# Side-chain requirements of an antibody Fv against a RING-CH-type domain-containing protein

The target is a RING-CH-type domain-containing protein from Bacteria candidate phyla.

Target sequence: MNLDRIRAAVREKLDSGDLPPEKCLITWFGPGSGQLCVVCERVIAAADIECECEHPRGGLMRFHQACFAAWDEARQDMAPA

Starting Fv, with heavy chain (HC) and light chain (LC) each numbered sequentially: VH: QVQLQESGPGLVKPSETLSLTCTVSGFVDPDDVSHWVRQAPGKGLEWLGVISSKKTAYYNTPFTSRLTISVDTSKNQFSLKLSSVTAADTAVYYCARGDLLIMEHWGQGTLVTVSS VL: EIVLTQSPDFQSVTPKEKVTITCRASQSVLNILHWYQQKPDQSPKLLIKHASELQSGIPSRFSGSGSGTDFTLTINSLEAEDAATYYCQQSHKKPATFGQGTKLEIK

Co-folded model of the target and the binder:
């Protein structure tokens, strides 16, 4: 999935509430677990870098590295003042 | 402005369970996470683990079978239990808190000696 | 597990000199590396977060640089109160780890 589609998916999911806008409590990066990315809904392969986010509302969220970066940037526009 | 204070017995017998509590006072950011770190006499810092306000804990690999970290948000406390201790567990134990995994605030530390 | 190796282990330093301490990670930690100062008989104190962000209240003579695997803590004009042990710490990959420490003493 290219970056423009990633950003669009992030924006759509933030607007719909499918993804929460709060920052992660804890983040870890490592090899892909084979589980689905919360943004693109594709498998995070072992060769990919996975962000594992412990979220205050969303529980444990897993992202491809590029999907995490897009979500983290976009959510900051939605954070309460 | 946030203050952390470790408490618990300073002497623990071999094979028993080391139990410590950290009391958090002042401004408590609920999104901060809570750590335990120890330092054997004359040695470096060793990260033991962390717990979030959602009670998810992560432990350093050598401690996964012996270490439990828990949190009591109603008392602004988090705790450490380390089972089956030996002399190698003699150390100053620090609690710490901060944003993500950055330890911005530390307790003063408490020495725990493991001796018969 | 990511091993952080600091250099040097120990350094005897003269006030007003520039001091550099290095931290090398066994794998990339991006910029998710932090520096702590521990004075004798005291708790550690956060100096720098995310490789280069100076913590509020820390003197501007302290700075940090680097990314990936190679990181440096710099004290641009050493003061006597800077005699301490310095630790790097990564929190990119679990478990979080510390370097072995670098002890600075005043000549």
């Amino acid at each position: 999935m290219n970056l423009d589609r990633i950003r669009a998916a992030v924006r759509e999911k933030l607007d719909s509430g499918d993804l929460p806008p709060e920052k992660c409590l804890i983040t870890w990066f490592g090899p892909g677990s084979g589980q689905l990315c919360v943004v693109c809904e594709r498998v995070i392969a072992a060769a990919d870098i996975e962000c594992e986010c412990e979220h205050p509302r969303g529980g444990l969220m897993r992202f491809h590295q590029a999907c995490f970066a897009a979500w983290d940037e976009a959510r900051q526009d939605m954070a309460p003042a | 402005q946030v203050q952390l204070q470790e408490s618990g017995p300073g002497l623990v017998k071999p094979s028993e369970t080391l139990s410590l509590t950290c009391t958090v006072s002042g401004f408590v950011d609920p999104d901060d996470v809570s750590h335990w770190v120890r330092q054997a006499p004359g040695k470096g810092l060793e990260w033991l683990g962390v717990i979030s306000s959602k009670k998810t804990a992560y432990y350093n690999t050598p401690f996964t079978s012996r270490l439990t970290i828990s949190v009591d948000t109603s008392k602004n406390q988090f705790s450490l239990k380390l089972s089956s201790v030996t002399a190698a567990d003699t150390a100053v134990y620090y609690c710490a808190r901060g944003d993500l995994l950055i330890m911005e605030h530390w307790g003063q530390g408490t020495l725990v000696t493991v001796s018969s | 597990e990511i091993v952080l190796t600091q250099s040097p282990d120990f350094q005897s330093v003269t006030p007003k000199e520039k001091v550099t301490i290095t931290c090398r990670a066994s794998q990339s930690v991006l910029n998710i590396l932090h520096w702590y100062q521990q004075k004798p008989d005291q708790s550690p104190k956060l100096l720098i977060k995310h490789a280069s962000e100076l913590q509020s209240g820390i003197p501007s003579r302290f700075s940090g640089s680097g990314s990936g695997t190679d990181f440096t803590l710099t004290i641009n004009s050493l003061e006597a109160e800077d005699a301490a042990t310095y630790y790097c710490q990564q929190s990119h990959k679990k478990p979080a780890t510390f370097g072995q420490g670098t002890k600075l003493e005043i000549k």

None of these binders has been made or assayed; all structures and binding effects are predictions.

## The heavy-chain loops and the target's Leu25 to Phe29 strand

Trial 1 combines HC S52R with LC K94R. HC Ser52 only grazes target Leu25, Ile26 and Glu54, while LC Lys94 lies against target Trp28 and forms a salt bridge with Glu52. The predicted effect on binding is negative. The variant cannot be placed reliably on the target. Arginine may be too large for position 52, although this pair alone cannot show that. The starting design remains the parent.

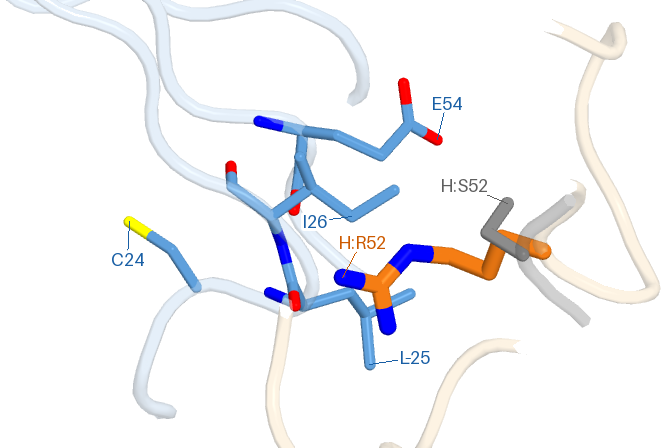
HC S52R overlaid on the parent's pose, with the old side chain gray, the new one orange, and target Cys24, Leu25, Ile26 and Glu54 blue. Dashes in these pictures mark polar contacts in a single prediction; a bond that most other predictions lack is treated as absent in the text.

Trial 2 changes the same serine, HC S52V, together with LC I32M, whose isoleucine contacts target Phe29. With these installed, the Fv is expected to be an inferior binder. Again no dependable complex emerges, so neither change can be singled out.

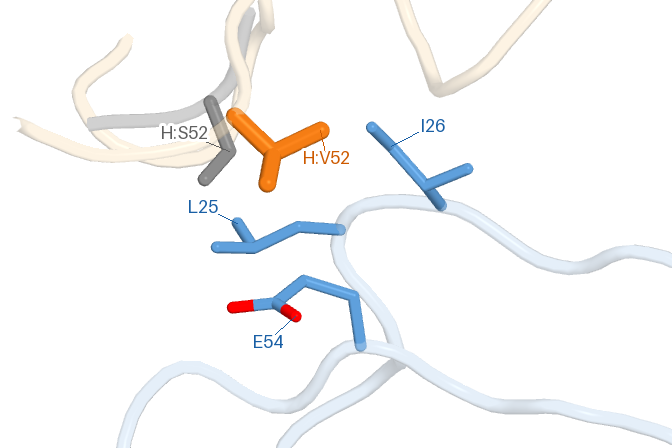
HC S52V overlaid on the parent's pose beside target Leu25, Ile26 and Glu54.

Trial 3 makes HC L100N in CDR-H3, where the leucine rests against target Cys24 and Leu25. Predicted binding is greatly improved, and the variant becomes the parent. HC Asn100 contacts target Ile26 and hydrogen-bonds to both the backbone and side chain of Thr27. An amide can satisfy polar groups along a strand as leucine cannot, which probably outweighs the contacts lost between HC Lys54 and target Pro56 and between LC Lys93 and target Phe29.

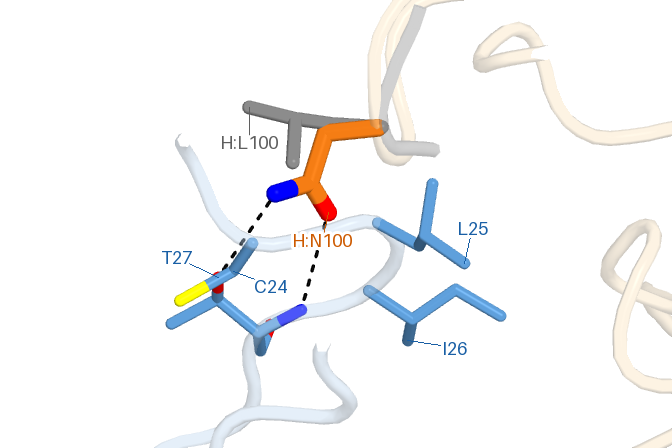
HC L100N with target Cys24, Leu25, Ile26 and Thr27.

Trial 4 pairs HC T56H and HC Y58M in CDR-H2. HC Thr56 contacts and hydrogen-bonds to target Glu54, and HC Tyr58 lies against target Ile26 and Trp28. The pair yields a looser binder in the prediction. Histidine keeps the Glu54 interactions, whereas methionine retains Trp28 but loses Ile26. Removal of the broad aromatic ring is thus the likelier cause, though it is not isolated.

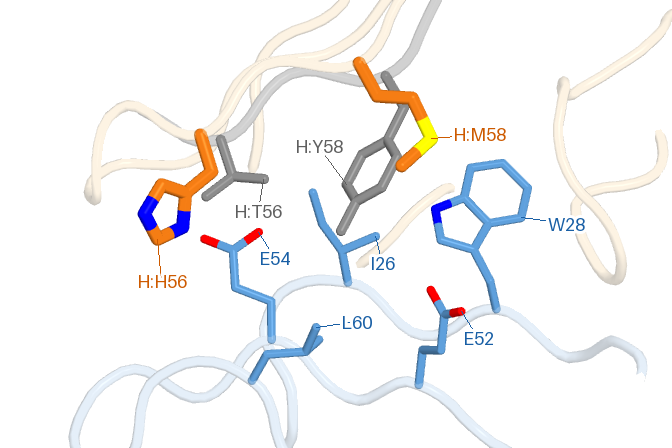
HC Y58M and T56H with target Ile26, Trp28, Glu52, Glu54 and Leu60.

Trial 5 introduces HC V33E in CDR-H1, replacing a valine that meets target Leu25 and Ile26. Computed binding worsens sharply. No trustworthy arrangement is obtained, plausibly because a carboxylate would have to shed its water against two hydrocarbon side chains that offer nothing in return.

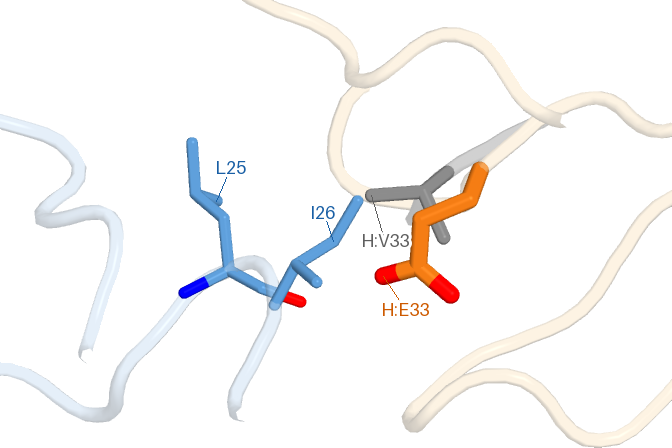
HC V33E with target Leu25 and Ile26.

Trial 6 combines HC T56K, at the threonine bonded to target Glu54, with LC P95I, at a CDR-L3 proline on the fringe of target Trp28. These changes likely make the Fv a much looser binder than the parent. Lysine touches Glu54 without the hydrogen bond, and isoleucine stays marginal. HC Val33 loses target Leu25, HC Trp47 loses target Trp28, and LC His92 exchanges its main-chain pairing with target Phe29 for another hydrogen bond to that backbone. New contacts from HC Asn100 to target Thr27 and LC Leu30 to Phe29 do not compensate. Such scattered shifts could mean that the proline shapes its loop, but either change may contribute.

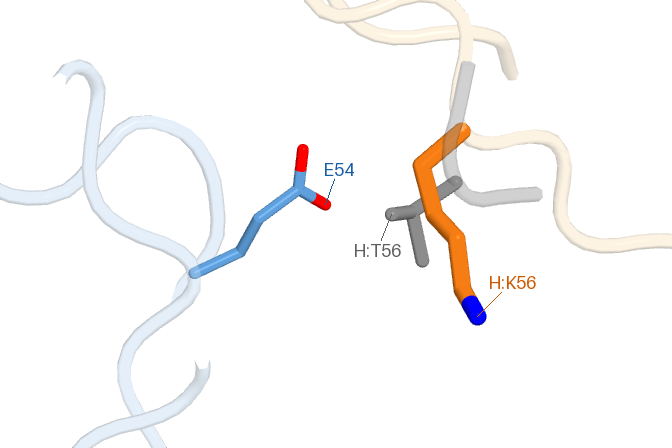
HC T56K with target Glu54.

Trial 7 makes HC N100M and LC K94D, replacing the hydrogen-bonding partner of target Thr27 and the lysine that engages target Trp28 and Glu52. The modelled effect on binding is strongly negative. The bound geometry is uncertain, but both changes are chemically suspect: methionine cannot reproduce the amide's hydrogen bonds, and aspartate would bring a like charge toward Glu52.

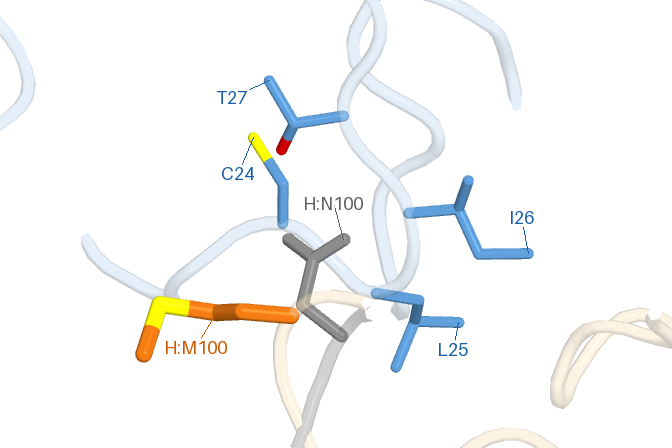
HC N100M overlaid on the parent's pose beside target Cys24 through Thr27.

## CDR-H2 and the surface around target Glu52 and Glu54

Trial 8 pairs HC T56R with LC K93Q. The threonine bonds to target Glu54, and the lysine sits at the margin of target Trp28 and Phe29. With both installed, the Fv is predicted to be a superior binder, and it becomes the parent. HC Arg56 gives up the hydrogen bond but extends across target Glu54 and Leu60, and HC Lys54 regains target Pro56. LC Gln93 only skims target Trp28 through Pro31. The arginine's longer reach is the more visible difference, but that does not establish it as the cause.

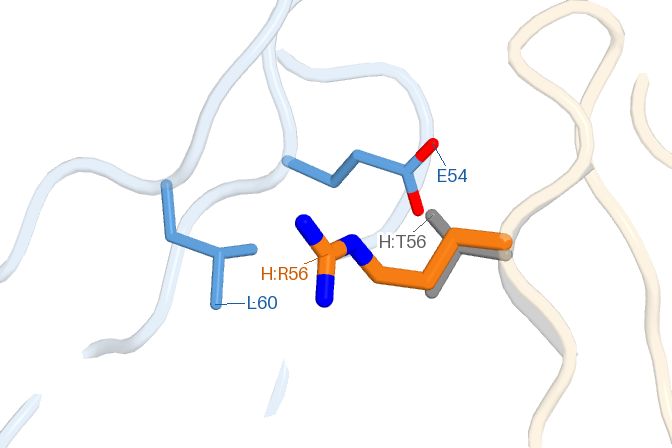
HC T56R with target Glu54 and Leu60.

Trial 9 combines HC R56A, HC L101I and LC K94L. On the target, the arginine contacts Glu54 and Leu60, the leucine Ile26 and Trp28, and the lysine Trp28 and Glu52. Predicted binding is severely impaired, and no credible complex remains to inspect. Leucine at LC 94 cannot form a salt bridge, and branching nearer the backbone at HC 101 may spoil a hydrophobic fit, but the three effects are inseparable.

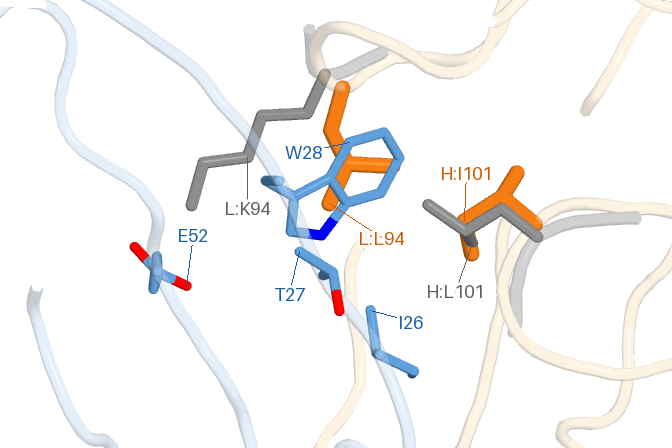
LC K94L and HC L101I overlaid on the parent's pose beside target Ile26, Thr27, Trp28 and Glu52.

Trial 10 makes HC K54H, HC Y58H and LC K94M. HC Lys54 touches target Pro56. In this parent, HC Tyr58 covers target Ile26 and Trp28 and also hydrogen-bonds to Glu52 and Glu54, while LC Lys94 holds its salt bridge. The set yields a far looser binder by computation. Its placement is unresolved, though removing two partners of target Glu52 at once could well be costly.

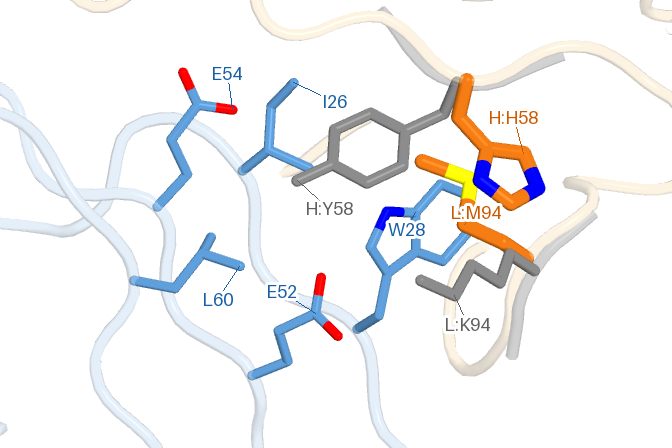
HC Y58H and LC K94M overlaid on the parent's pose beside target Ile26, Trp28, Glu52, Glu54 and Leu60.

Trial 11 tests HC V50L, at a valine seated against target Ile26. Modelled binding worsens. Although larger, leucine makes only glancing contact with target Ile26 and Trp28, and HC Val33 loses target Leu25. Shape appears to matter more here than added hydrophobic bulk.

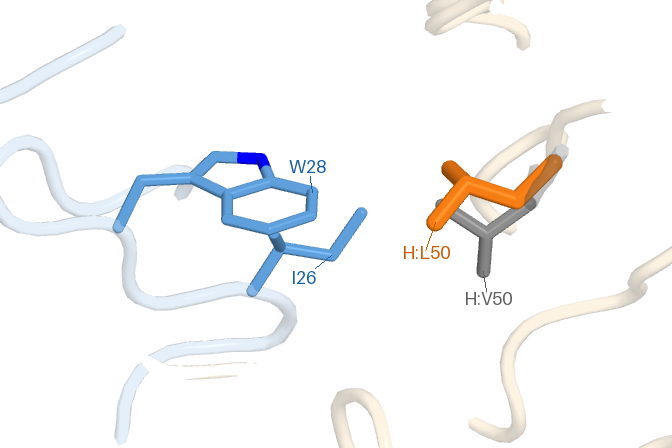
HC V50L with target Ile26 and Trp28.

Trial 12, HC R56T, restores threonine in place of the arginine spanning target Glu54 and Leu60. This likely makes the binder neither tighter nor looser, and the parent keeps arginine. Threonine recovers the Glu54 hydrogen bond and forgoes Leu60, apparently an even exchange. Indirectly, this suggests that LC K93Q contributes to the gain in trial 8.

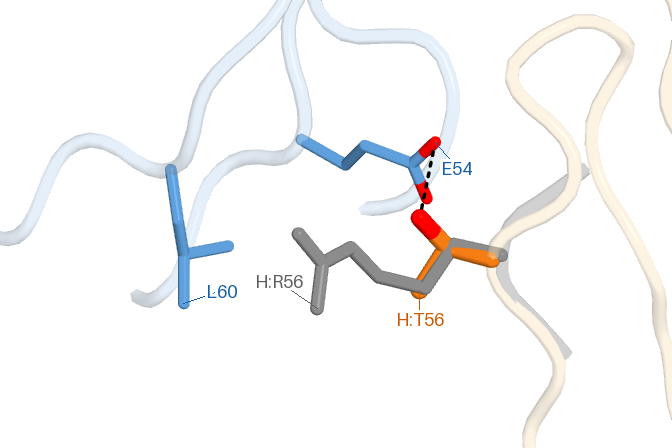
HC R56T with target Glu54 and Leu60.

Trial 13 makes HC S53N, at a serine just within reach of target Leu25. The predicted effect on binding is neutral, and the change is not retained. Asparagine is equally peripheral, so its amide seems to find no useful partner.

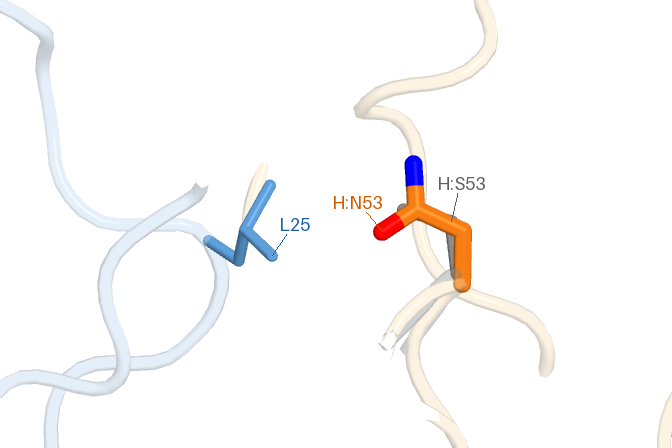
HC S53N with target Leu25.

## The light-chain loops and the surroundings of target Trp28 and Phe29

Trial 14 combines HC R56Y, HC D99E and LC S91W. The arginine lies along target Glu54 and Leu60, HC Asp99 forms a salt bridge with target Lys23, and LC Ser91 brushes target Thr27 and Trp28. With all three installed, the Fv is expected to be a markedly inferior binder. No reliable structure identifies the cause. Tryptophan may overfill the serine's space, or the longer glutamate may misalign the salt bridge, and the tyrosine cannot be excluded.

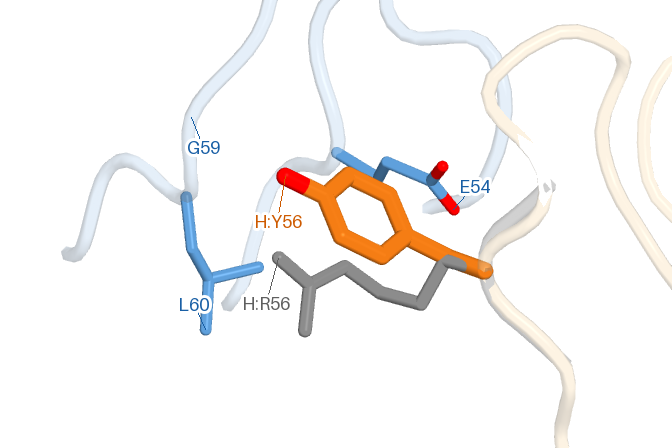
HC R56Y with target Glu54, Gly59 and Leu60.

Trial 15 repeats HC R56T alongside LC L30N, at a CDR-L1 leucine that scarcely reaches target Gln65. Predicted binding is preserved, and the parent stands. Threonine again trades target Leu60 for a hydrogen bond to Glu54, while LC Asn30 remains marginal, suggesting that position 30 contributes little.

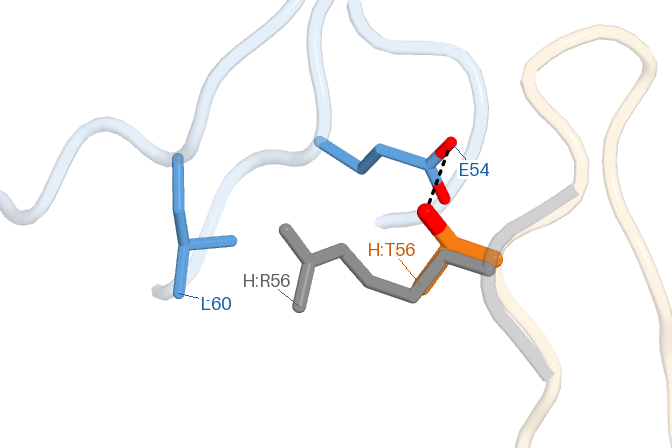
HC R56T beside target Glu54 and Leu60.

Trial 16 isolates LC K94R, at the lysine that lies against target Trp28 and pairs with Glu52. It yields a binder computed to be equivalent to the parent, which keeps lysine. Arginine maintains both interactions, as befits another long side chain with a positive tip. This tolerance points to HC S52R as the likelier liability in trial 1, although the parent differs.

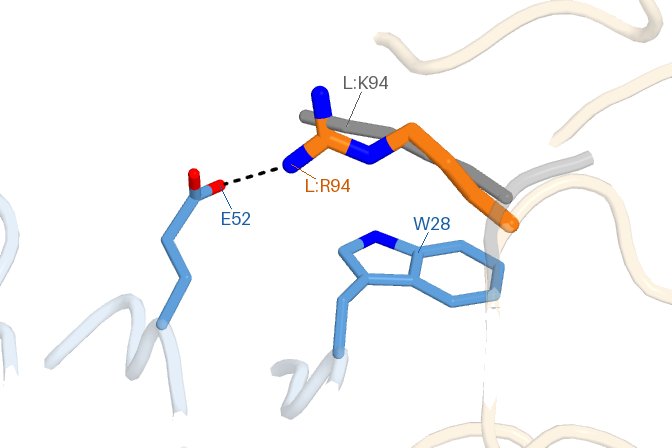
LC K94R with target Trp28 and Glu52.

Trial 17 combines LC L30N, S91T and H92F. LC Leu30 is peripheral to target Gln65, as is LC Ser91 to Thr27 and Trp28, while LC His92 contacts target Phe29 and bonds to it backbone to backbone. Predicted binding improves, and all three changes enter the parent. The contacts are essentially unchanged and do not explain the gain. Phenylalanine may offer Phe29 a better nonpolar face, and L30N appears neutral in trial 15, but a contribution from S91T remains possible.

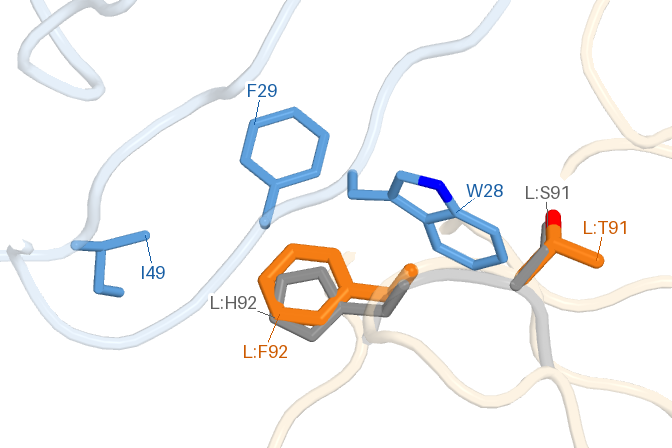
LC H92F and S91T with target Trp28, Phe29 and Ile49.

Trial 18 makes HC V50T, exchanging a methyl for a hydroxyl on the valine next to target Ile26. The binder is likely neither tighter nor looser than the parent, and valine stays. Threonine has little contact with Ile26, but HC Ser52 now meets that residue, and LC Lys94 loses its salt bridge with target Glu52. Set against V50L, this suggests that a compact, branched shape matters more than strict hydrophobicity.

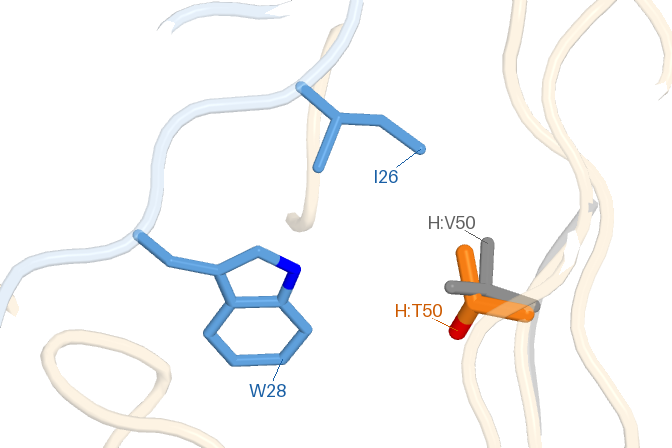
HC V50T with target Ile26 and Trp28.

## The interface as a whole

The best design is that of trial 17, which is predicted to bind far better than the start. It carries HC T56R and L100N, and LC L30N, S91T, H92F and K93Q.

Final sequence: VH: QVQLQESGPGLVKPSETLSLTCTVSGFVDPDDVSHWVRQAPGKGLEWLGVISSKKRAYYNTPFTSRLTISVDTSKNQFSLKLSSVTAADTAVYYCARGDNLIMEHWGQGTLVTVSS VL: EIVLTQSPDFQSVTPKEKVTITCRASQSVNNILHWYQQKPDQSPKLLIKHASELQSGIPSRFSGSGSGTDFTLTINSLEAEDAATYYCQQTFQKPATFGQGTKLEIK

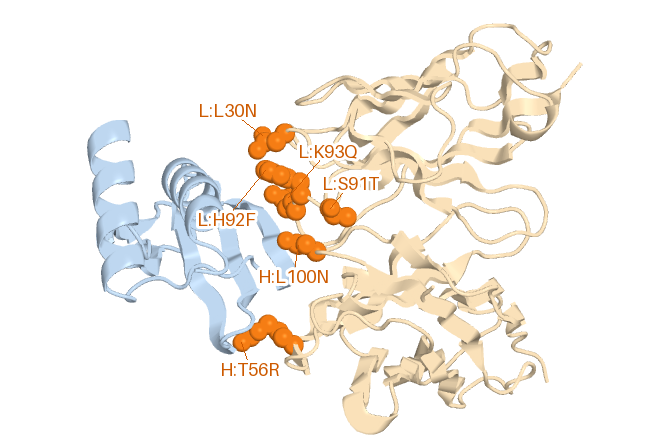
The final complex, with the target pale blue, the binder pale orange and side chains that differ from the start as orange spheres.

The predictions favor a binder that covers the nonpolar side chains of the target's Leu25 to Phe29 strand while hydrogen-bonding to its backbone. In the confidently modelled final complex, HC Asp31 and Val33 meet target Leu25, and HC Val33, Trp47, Val50, Tyr58 and Leu101 share the covering of Ile26 and Trp28. LC Ile32 and Phe92 meet target Phe29, the latter also through a main-chain hydrogen bond. The clearest single gain comes from asparagine at HC 100, a short polar side chain that engages target Thr27.

Around this core, the favored designs offer complementary polar groups: HC Asp99 for target Lys23, the hydroxyls of HC Ser52 and Tyr58 for target Glu54, and lysine or arginine at LC 94 for target Trp28 and Glu52. That last salt bridge can lapse in the model without evident cost. HC 56 accepts threonine or arginine, and HC 53 and LC 30 tolerate asparagine.

The predictions most directly disfavor glutamate at HC 33 and leucine at HC 50. With less certainty, because these changes appear only in combination, they also argue against enlarging HC Ser52, replacing HC Tyr58 or LC Pro95, placing tryptophan at LC 91, and putting a neutral or acidic residue at LC 94.